User: The target is RimM, a 16S rRNA processing protein from Bacillota, possibly only one domain of it: MDKITIIRRIKVKAIVTERLKQELVQQIQEGIKKMEMELSFLEQRNKKALTELTLKASPQVQAVREQFEWEKKKREEGKATLLEQLKKINVLEEGQEVLQGEVEGPVEIKLGDSWDGVLDKEIVIKDGVVVNIR
The starting binder is a nanobody: QVQLVESGGGLVQAGGSLRLSCAASGYTFRISAMGWYRQAPGKERELVAGIYLSSGRTYYADSVKGRFTISRDNAKNTVYLQMNSLKPEDTAVYYCAARNYLLNIFVYWGQGTQVTVSS

Here is the predicted structure of the unmutated complex.
């Protein structure tokens, strides 16, 4: 027996293309839209809740206001993070490789293999097609 | 092109159990974590539980700790939510969600599965 199989996480990289950049931009824009809708919903619910508590002269009005401002701030920070990622995507150079994630899979080890080659195996895709395995 | 498909929802009596499943397909290498959110009528969608796919580290909302357990089967790209000691307050639509590795946010969502807990 001159070979054995082990389980490794294998890096998946993509070649940057116009199509890939457009896909990533679309995903980020959908995320931004979702956060904008959550902000709008939060604002409307806060206004209704504060109006009701104010009409009842509730002692909890200030605490409720502070909680909602904190929730609003968290979502605004998340949106700002997405806008920063959008800038990074727009400056990616076509033809370069970008790490997209990992998969778990079997890797065969044979006598004579480079140990670093076994541990560092990668899959490269271009527009959904595997173009290199190294 | 990541798709998430939930299953296992339904009607159950208080104190009972349900097991939800969520299978991921497509470009699953893009997923760094999977989890469950829920939304009751008139309420915001809230995080219930999540799991990082590489490490297996889990996290839970305080309201479900000790009652719910999230687990994974990486070979099947599937996560499970075992829900025990169910309460009427757990009634909601449960959504599977997945976190994009590069973007580090939950951007993939299932259609949701109804869980109804009767007293």
Where does the nanobody sit?

Model: Counting residues straight along each chain, its CDR1 and CDR3 loops lie across target strands and helices. The binder's Phe29, in CDR1, packs against the target's Val12, Gln100, Val103 and Ile125, and its backbone pairs with that of Glu102. In CDR3, Tyr101 covers Leu99 to Gly101, Leu102 meets Leu24, Leu103 meets Ile28, and Ile105 meets Leu82. Everything here, poses and effects alike, is computed by a structure prediction model rather than measured, and real binding may differ.

User: The first step puts valine in place of Phe29, glycine in place of Asn100 and phenylalanine in place of Leu102. What happens?

Model: The variant is a poorer predicted binder, so the template stays as it is. The model no longer settles on a placement, so there are no new contacts to read. Valine offers less surface than phenylalanine against Val12 and Ile125, which may contribute, but the three edits can't be separated.

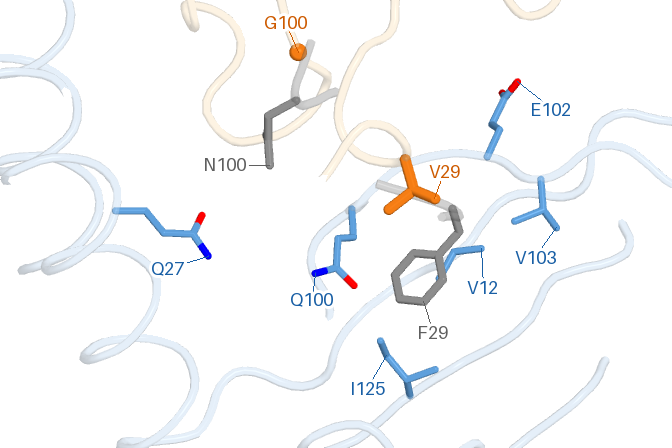
Close-up of valine for Phe29 and glycine for Asn100, with the old side chains gray, the new ones orange and target residues including Val12, Gln27, Gln100 and Ile125 blue. Only one of the repeated predictions is pictured each time, with dashes for its possible hydrogen bonds; the text follows the consensus of the predictions, so the two can differ.

User: Next, phenylalanine in place of Leu103 and leucine in place of Val107, both in CDR3?

Model: Together they are predicted to strengthen binding, and both join the template. Leu103 touched Ile28 and made a backbone hydrogen bond to Gln85; Phe103 gives up that bond but packs on Ile28, Leu82 and Gln85. Leu107 only brushes Gln27 and Gly31. Nearby, Tyr101 gains a hydrogen bond to Glu102, while Leu102 moves from Leu24 to Gln100. The larger aromatic ring at 103 probably covers more of the helices, though the pair was tested only as a pair.

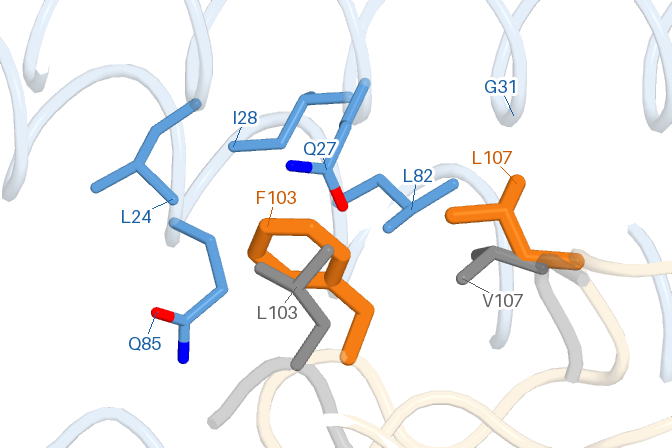
Close-up of phenylalanine for Leu103 and leucine for Val107, with target residues including Ile28, Leu82 and Gln85.

User: On that template, what about isoleucine in place of Phe29, phenylalanine in place of Asn100 and phenylalanine in place of Tyr101?

Model: This trio is expected to hurt badly, and the template is kept. The model finds no dependable pose. In the template, Asn100 hydrogen-bonds to the target's Gln27 and Tyr101 to Glu102; phenylalanine has no polar group in its side chain to replace either bond. That is a plausible cause, but Phe29 changed as well.

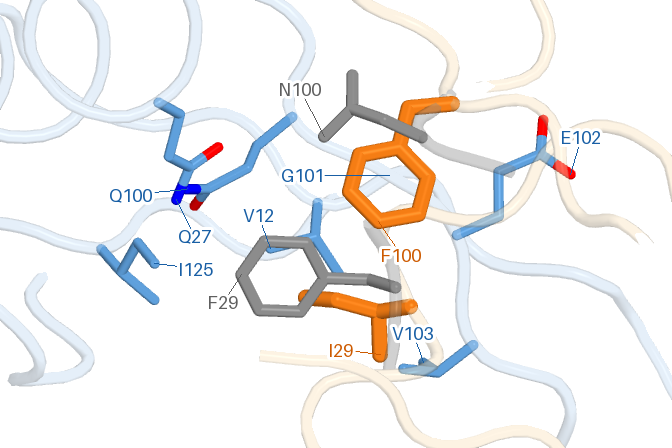
Close-up of isoleucine for Phe29 and phenylalanine for Asn100, with target residues including Val12, Gln27, Glu102 and Ile125.

User: And methionine in place of Tyr101, alone?

Model: It is predicted to weaken binding greatly, so Tyr101 stays. Again the placement is lost. Tyr101 was packing on Leu99, Gly101 and Glu102 as well as hydrogen-bonding to Glu102. Methionine can still pack but can't make the side-chain bond, which may be what this pose misses.

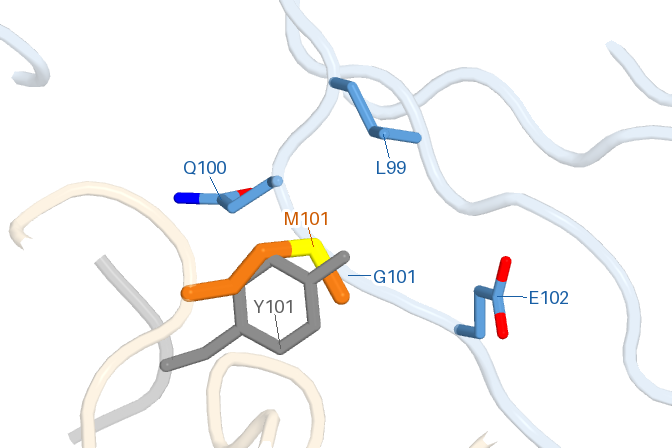
Close-up of methionine for Tyr101, with target residues Leu99, Gln100, Gly101 and Glu102.

User: Now the same methionine for Tyr101, accompanied by lysine in place of Arg99 and phenylalanine in place of Leu102?

Model: This combination is a better predicted binder, and all three edits enter the template. The whole pose shifts. Met101 now packs along Leu99, Gln100, Gly101 and Glu102, while Phe102 reaches Leu24, Lys88 and Leu92, where Leu102 had touched only Gln100. Lys99, like Arg99 before it, has no steady contact. The shift has costs, including Arg30's salt bridge with Glu23. Perhaps the added aromatic surface at 102 makes methionine workable next door, but no single edit can be credited.

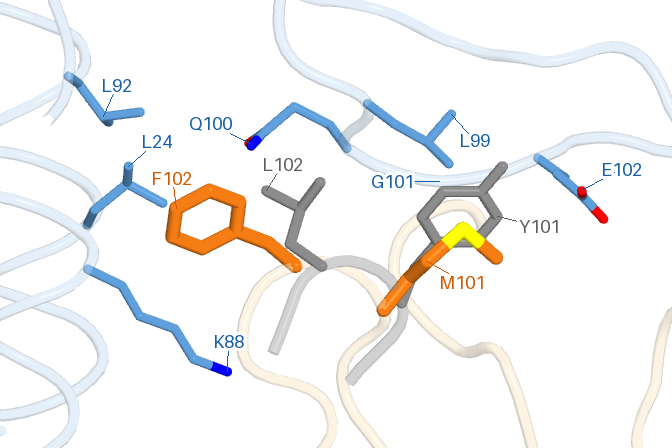
Close-up of methionine for Tyr101 and phenylalanine for Leu102, the old binder laid onto the new pose, with target residues including Leu24, Lys88, Leu92 and Leu99.

User: Moving to CDR2, what do proline in place of Leu53 and arginine in place of Ser54 do?

Model: They are expected to hurt severely, and neither is kept. The interface can't be placed with any confidence. Before the step, Leu53 lay loosely by the target's Arg9 and Ser54 packed on it. A long side chain in place of small Ser54 may crowd that spot, though the proline could be equally to blame.

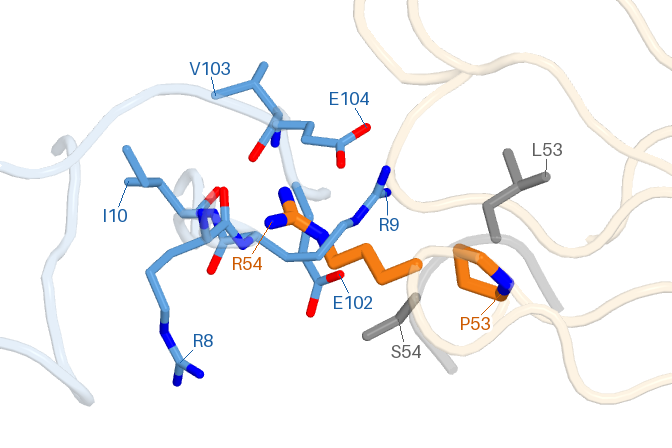
Close-up of proline for Leu53 and arginine for Ser54, the variant laid onto the earlier design's pose, with target residues including Arg9, Glu102 and Glu104.

User: Back in CDR3, glutamate in place of Phe102, asparagine in place of Leu107 and glutamine in place of Tyr108?

Model: Binding is predicted to be far weaker, and the template is unchanged. No reliable pose survives. Phe102 had been packed on Leu24, Lys88 and Leu92, Leu107 sat loosely near Gln27, Ile28 and Leu82, and Tyr108 hydrogen-bonded to Gln27. A charged glutamate is a poor match for the two leucines, a likely part of the loss.

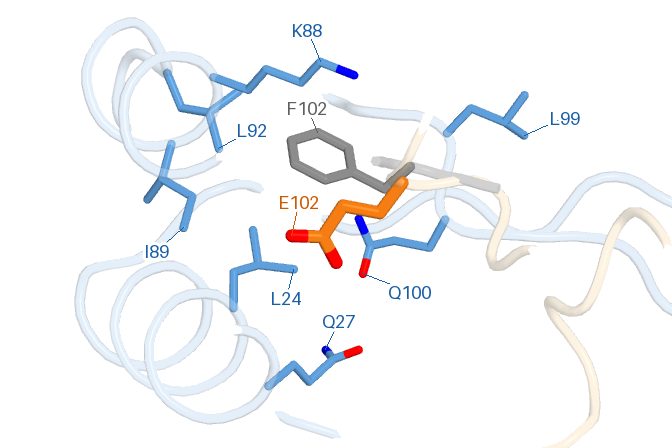
Close-up of glutamate for Phe102, the variant laid onto the earlier design's pose, with target residues including Leu24, Lys88 and Leu92.

User: What if tryptophan takes the place of Phe29, with nothing else altered?

Model: Tryptophan is predicted to strengthen binding, and it becomes part of the template. It keeps what Phe29 had: packing on Val12, Gln100, Gly101 and Val103, plus the backbone pairing with Glu102. Phe102 also gains contact with Val98. The larger aromatic side chain probably fills the same patch more fully.

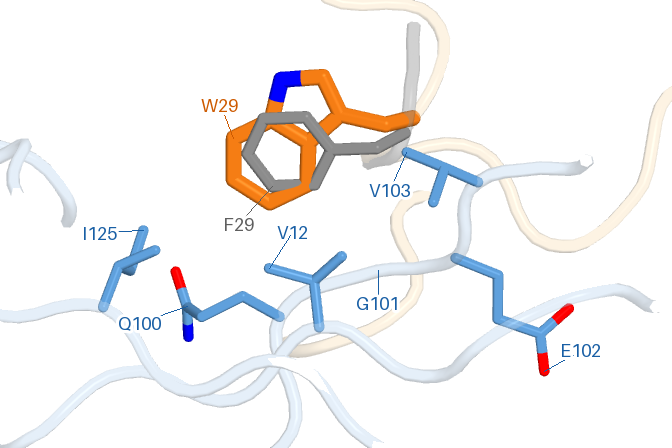
Close-up of tryptophan for Phe29, with target residues including Val12, Gln100, Glu102 and Val103.

User: Then asparagine in place of Ile105?

Model: That single edit is expected to hurt a great deal, so Ile105 remains. Ile105 was packing on Gln85, beside the helix surface, and with asparagine the pose becomes uncertain. Swapping a greasy side chain for a polar one likely costs packing here.

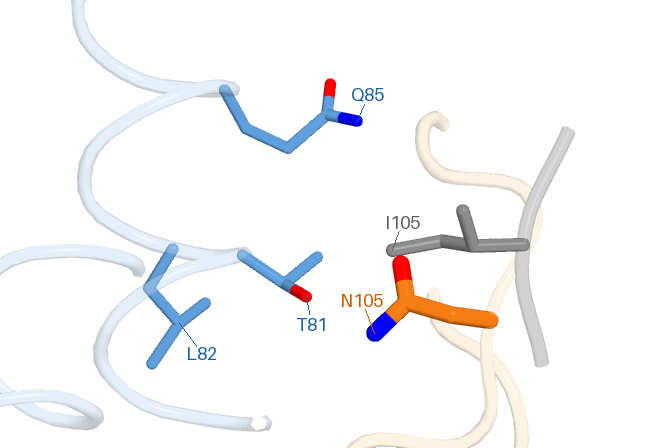
Close-up of asparagine for Ile105, with target residues Thr81, Leu82 and Gln85.

User: How about tyrosine in place of Leu53, tyrosine in place of Phe102 and phenylalanine in place of Asn104?

Model: The result is a much poorer predicted binder, and the template stands. The placement is lost once more. Phe102 had Leu24, Lys88, Leu92 and Val98 around it, whereas Leu53 and Asn104 made only loose contacts, with Arg9 and Lys88. Tyrosine's added hydroxyl may sit badly among those greasy neighbors, but the other two edits could matter too.

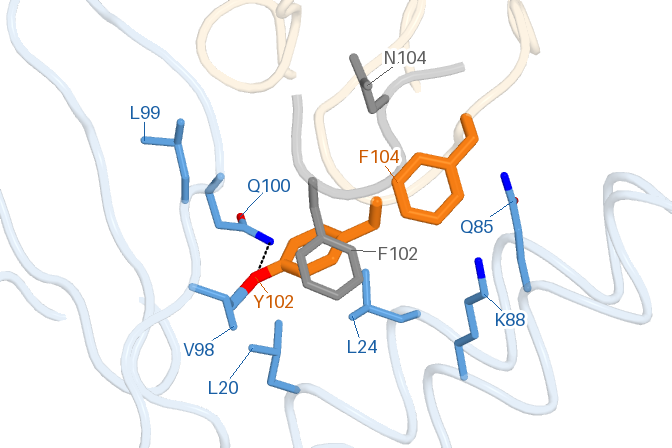
Close-up of tyrosine for Phe102 and phenylalanine for Asn104, with target residues including Leu24, Lys88 and Val98.

User: And arginine in place of Asn100 with phenylalanine in place of Ile105?

Model: The pair is predicted to weaken binding greatly, and it is not carried forward. This time the pose can be read. Arg100 hydrogen-bonds to Gln27 and Gln100, where Asn100 reached Gln27 alone, and Phe105 packs on Ile28 and Leu82 instead of Gln85. Phe103, however, loses its backbone hydrogen bond to Lys88. These contacts don't account for so large a drop.

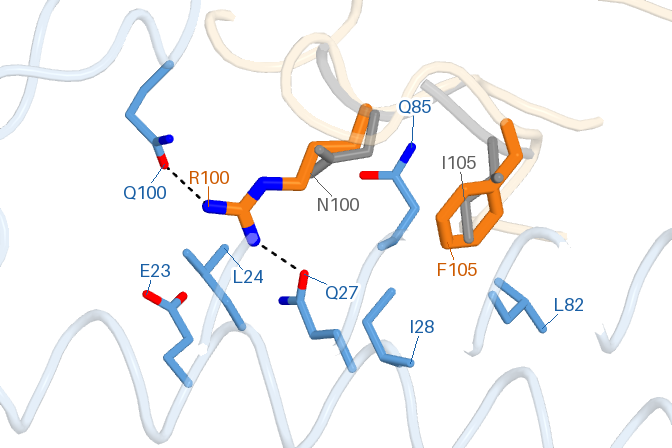
Close-up of arginine for Asn100 and phenylalanine for Ile105, the old binder laid onto the new pose, with target residues including Gln27, Ile28, Leu82 and Gln85.

User: Next come glutamine in place of Arg30, threonine in place of Ile105 and glutamine in place of Leu107.

Model: Expect a severe loss of predicted binding; the template keeps all three original residues. The model can't fix the interface in place. Arg30 was only loosely near Gln27, Gln100 and Gly101, and Leu107 near Gln27, Ile28 and Leu82, while Ile105 packed on Gln85. Two greasy residues become polar together, which probably thins the packing, though the shares can't be divided.

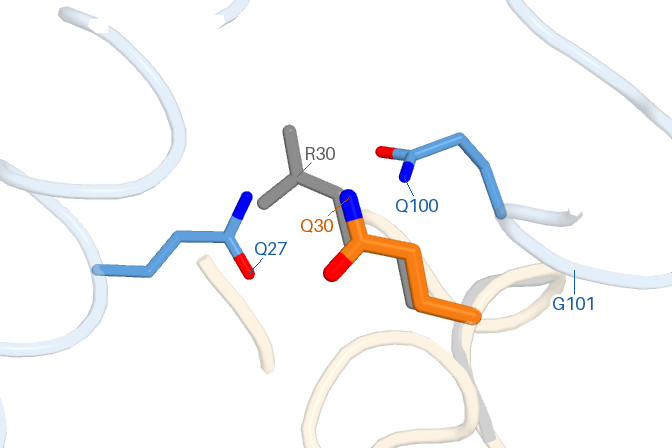
Close-up of glutamine for Arg30, the variant laid onto the earlier design's pose, with target residues Gln27, Gln100 and Gly101.

User: Does serine in place of Arg30 fare differently, with lysine in place of Ser54?

Model: No, this pair too is a far poorer predicted binder, and it is dropped. Ser54 rested lightly by Arg9 and Glu102, and no trustworthy contacts remain to compare. Lysine brings length and a positive charge close to Arg9, a possible source of strain, but Arg30 was removed in the same step.

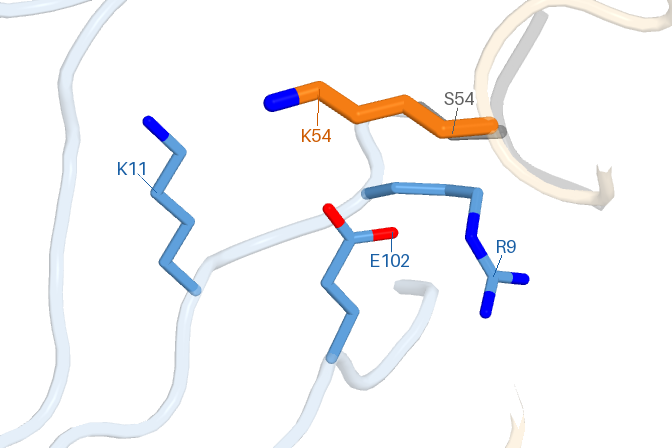
Close-up of lysine for Ser54, the variant laid onto the earlier design's pose, with target residues Arg9, Lys11 and Glu102.

User: Tyrosine in place of Ser54, then, with isoleucine in place of Leu107?

Model: Binding is again predicted to fall sharply, and the template holds. The pose is not dependable. Tyrosine is uncharged but still much larger than serine, so bulk beside Arg9 and Glu102 may be the trouble. Both residues had only light contacts, which leaves the size of the loss largely unexplained.

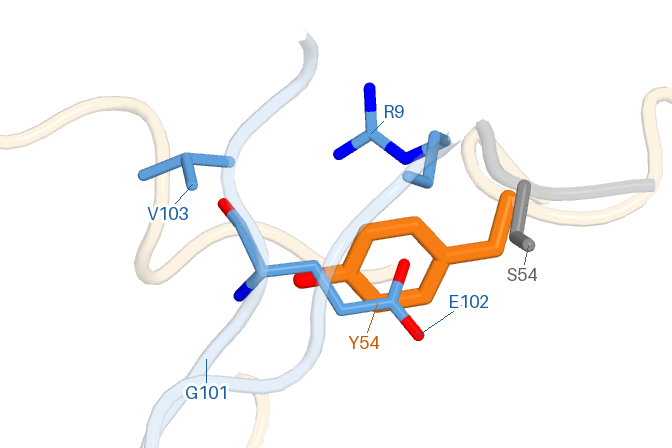
Close-up of tyrosine for Ser54, the variant laid onto the earlier design's pose, with target residues including Arg9, Glu102 and Val103.

User: What does leucine do in place of Phe102, by itself?

Model: It is expected to hurt badly, so Phe102 stays. Leu102 still packs on Leu24 but no longer on Lys88, Leu92 or Val98. Met101 also lets go of Gln100, Ile105 of Gln85, and Phe103 of its backbone hydrogen bond to Lys88. Leucine is probably too small to span what the aromatic ring covers.

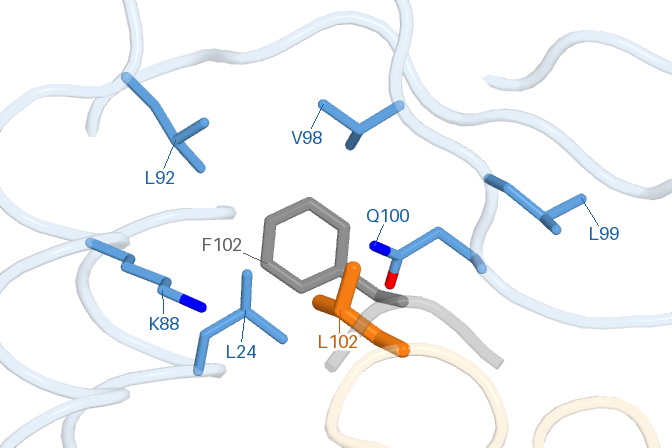
Close-up of leucine for Phe102, with target residues including Leu24, Lys88, Leu92 and Val98.

User: And serine in place of both Arg30 and Asn100?

Model: The double edit is predicted to weaken binding greatly, and the template is untouched. No firm pose emerges. Asn100 held a hydrogen bond to Gln27, and Arg30 lay loosely nearby. Serine is shorter than either, so it may not reach as far, but the two effects can't be told apart.

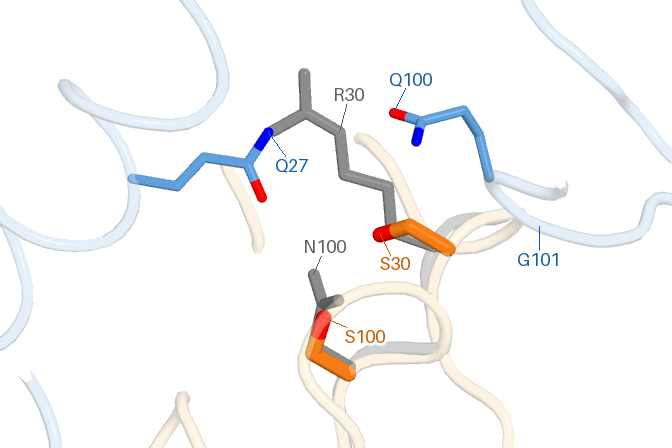
Close-up of serine for Arg30 and for Asn100, the variant laid onto the earlier design's pose, with target residues Gln27, Gln100 and Gly101.

User: Isoleucine in place of Leu53, leucine in place of Phe103 and serine in place of Tyr108?

Model: This is a much poorer predicted binder, and none of the three is adopted. The interface loses its definition. Phe103 had been packing on Leu24, Ile28, Gln85 and Ile89, with a backbone hydrogen bond to Lys88; Leu53 and Tyr108 were only lightly engaged. Leucine's smaller surface at 103 is a reasonable suspect, not a proven one.

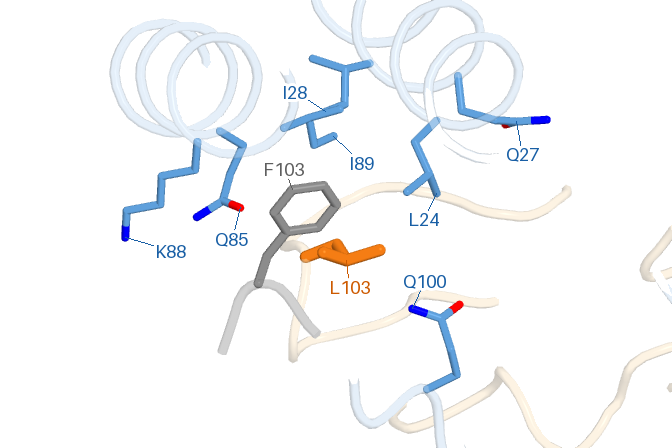
Close-up of leucine for Phe103, with target residues including Leu24, Ile28, Gln85 and Ile89.

User: Which design comes out on top?

Model: The template carrying Trp29, Lys99, Met101, Phe102, Phe103 and Leu107, predicted to bind far better than the start: QVQLVESGGGLVQAGGSLRLSCAASGYTWRISAMGWYRQAPGKERELVAGIYLSSGRTYYADSVKGRFTISRDNAKNTVYLQMNSLKPEDTAVYYCAAKNMFFNIFLYWGQGTQVTVSS

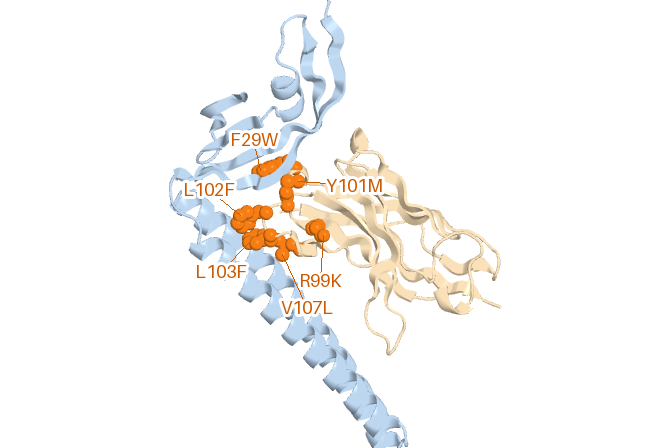
The whole final complex, with the target pale blue, the binder pale orange and the side chains that differ from the start as orange spheres.

User: So what does this target want from a binder?

Model: The predictions favor broad, greasy contact from two loops. In CDR1, position 29 wants a large aromatic: tryptophan beats phenylalanine in a clean comparison, while valine and isoleucine appear only in losing combinations. In CDR3, position 102 wants phenylalanine against Leu24, Lys88, Leu92 and Val98. Leucine alone loses there, and glutamate and tyrosine lose in company. Phenylalanine also looks best at 103, although it was never tested alone.

Position 101 depends on its surroundings: methionine fails alone in the earlier pose, yet serves well alongside Phe102 and Lys99. Ile105 is worth keeping, since asparagine alone is costly; threonine and phenylalanine lose only alongside other edits. Asn100, with its hydrogen bond to Gln27, is also best left alone, as every combination replacing it loses.

At the edges, the predictions advise against bulk at Ser54 near the target's Arg9, and against trading away Arg30, though both warnings come from combined edits. Framework residues help too: Glu44 forms a salt bridge with the target's Lys74 and packs on Trp70, and Asn74 hydrogen-bonds to Glu104. Above all, avoid polar or undersized side chains where the CDR3 aromatics meet the helices.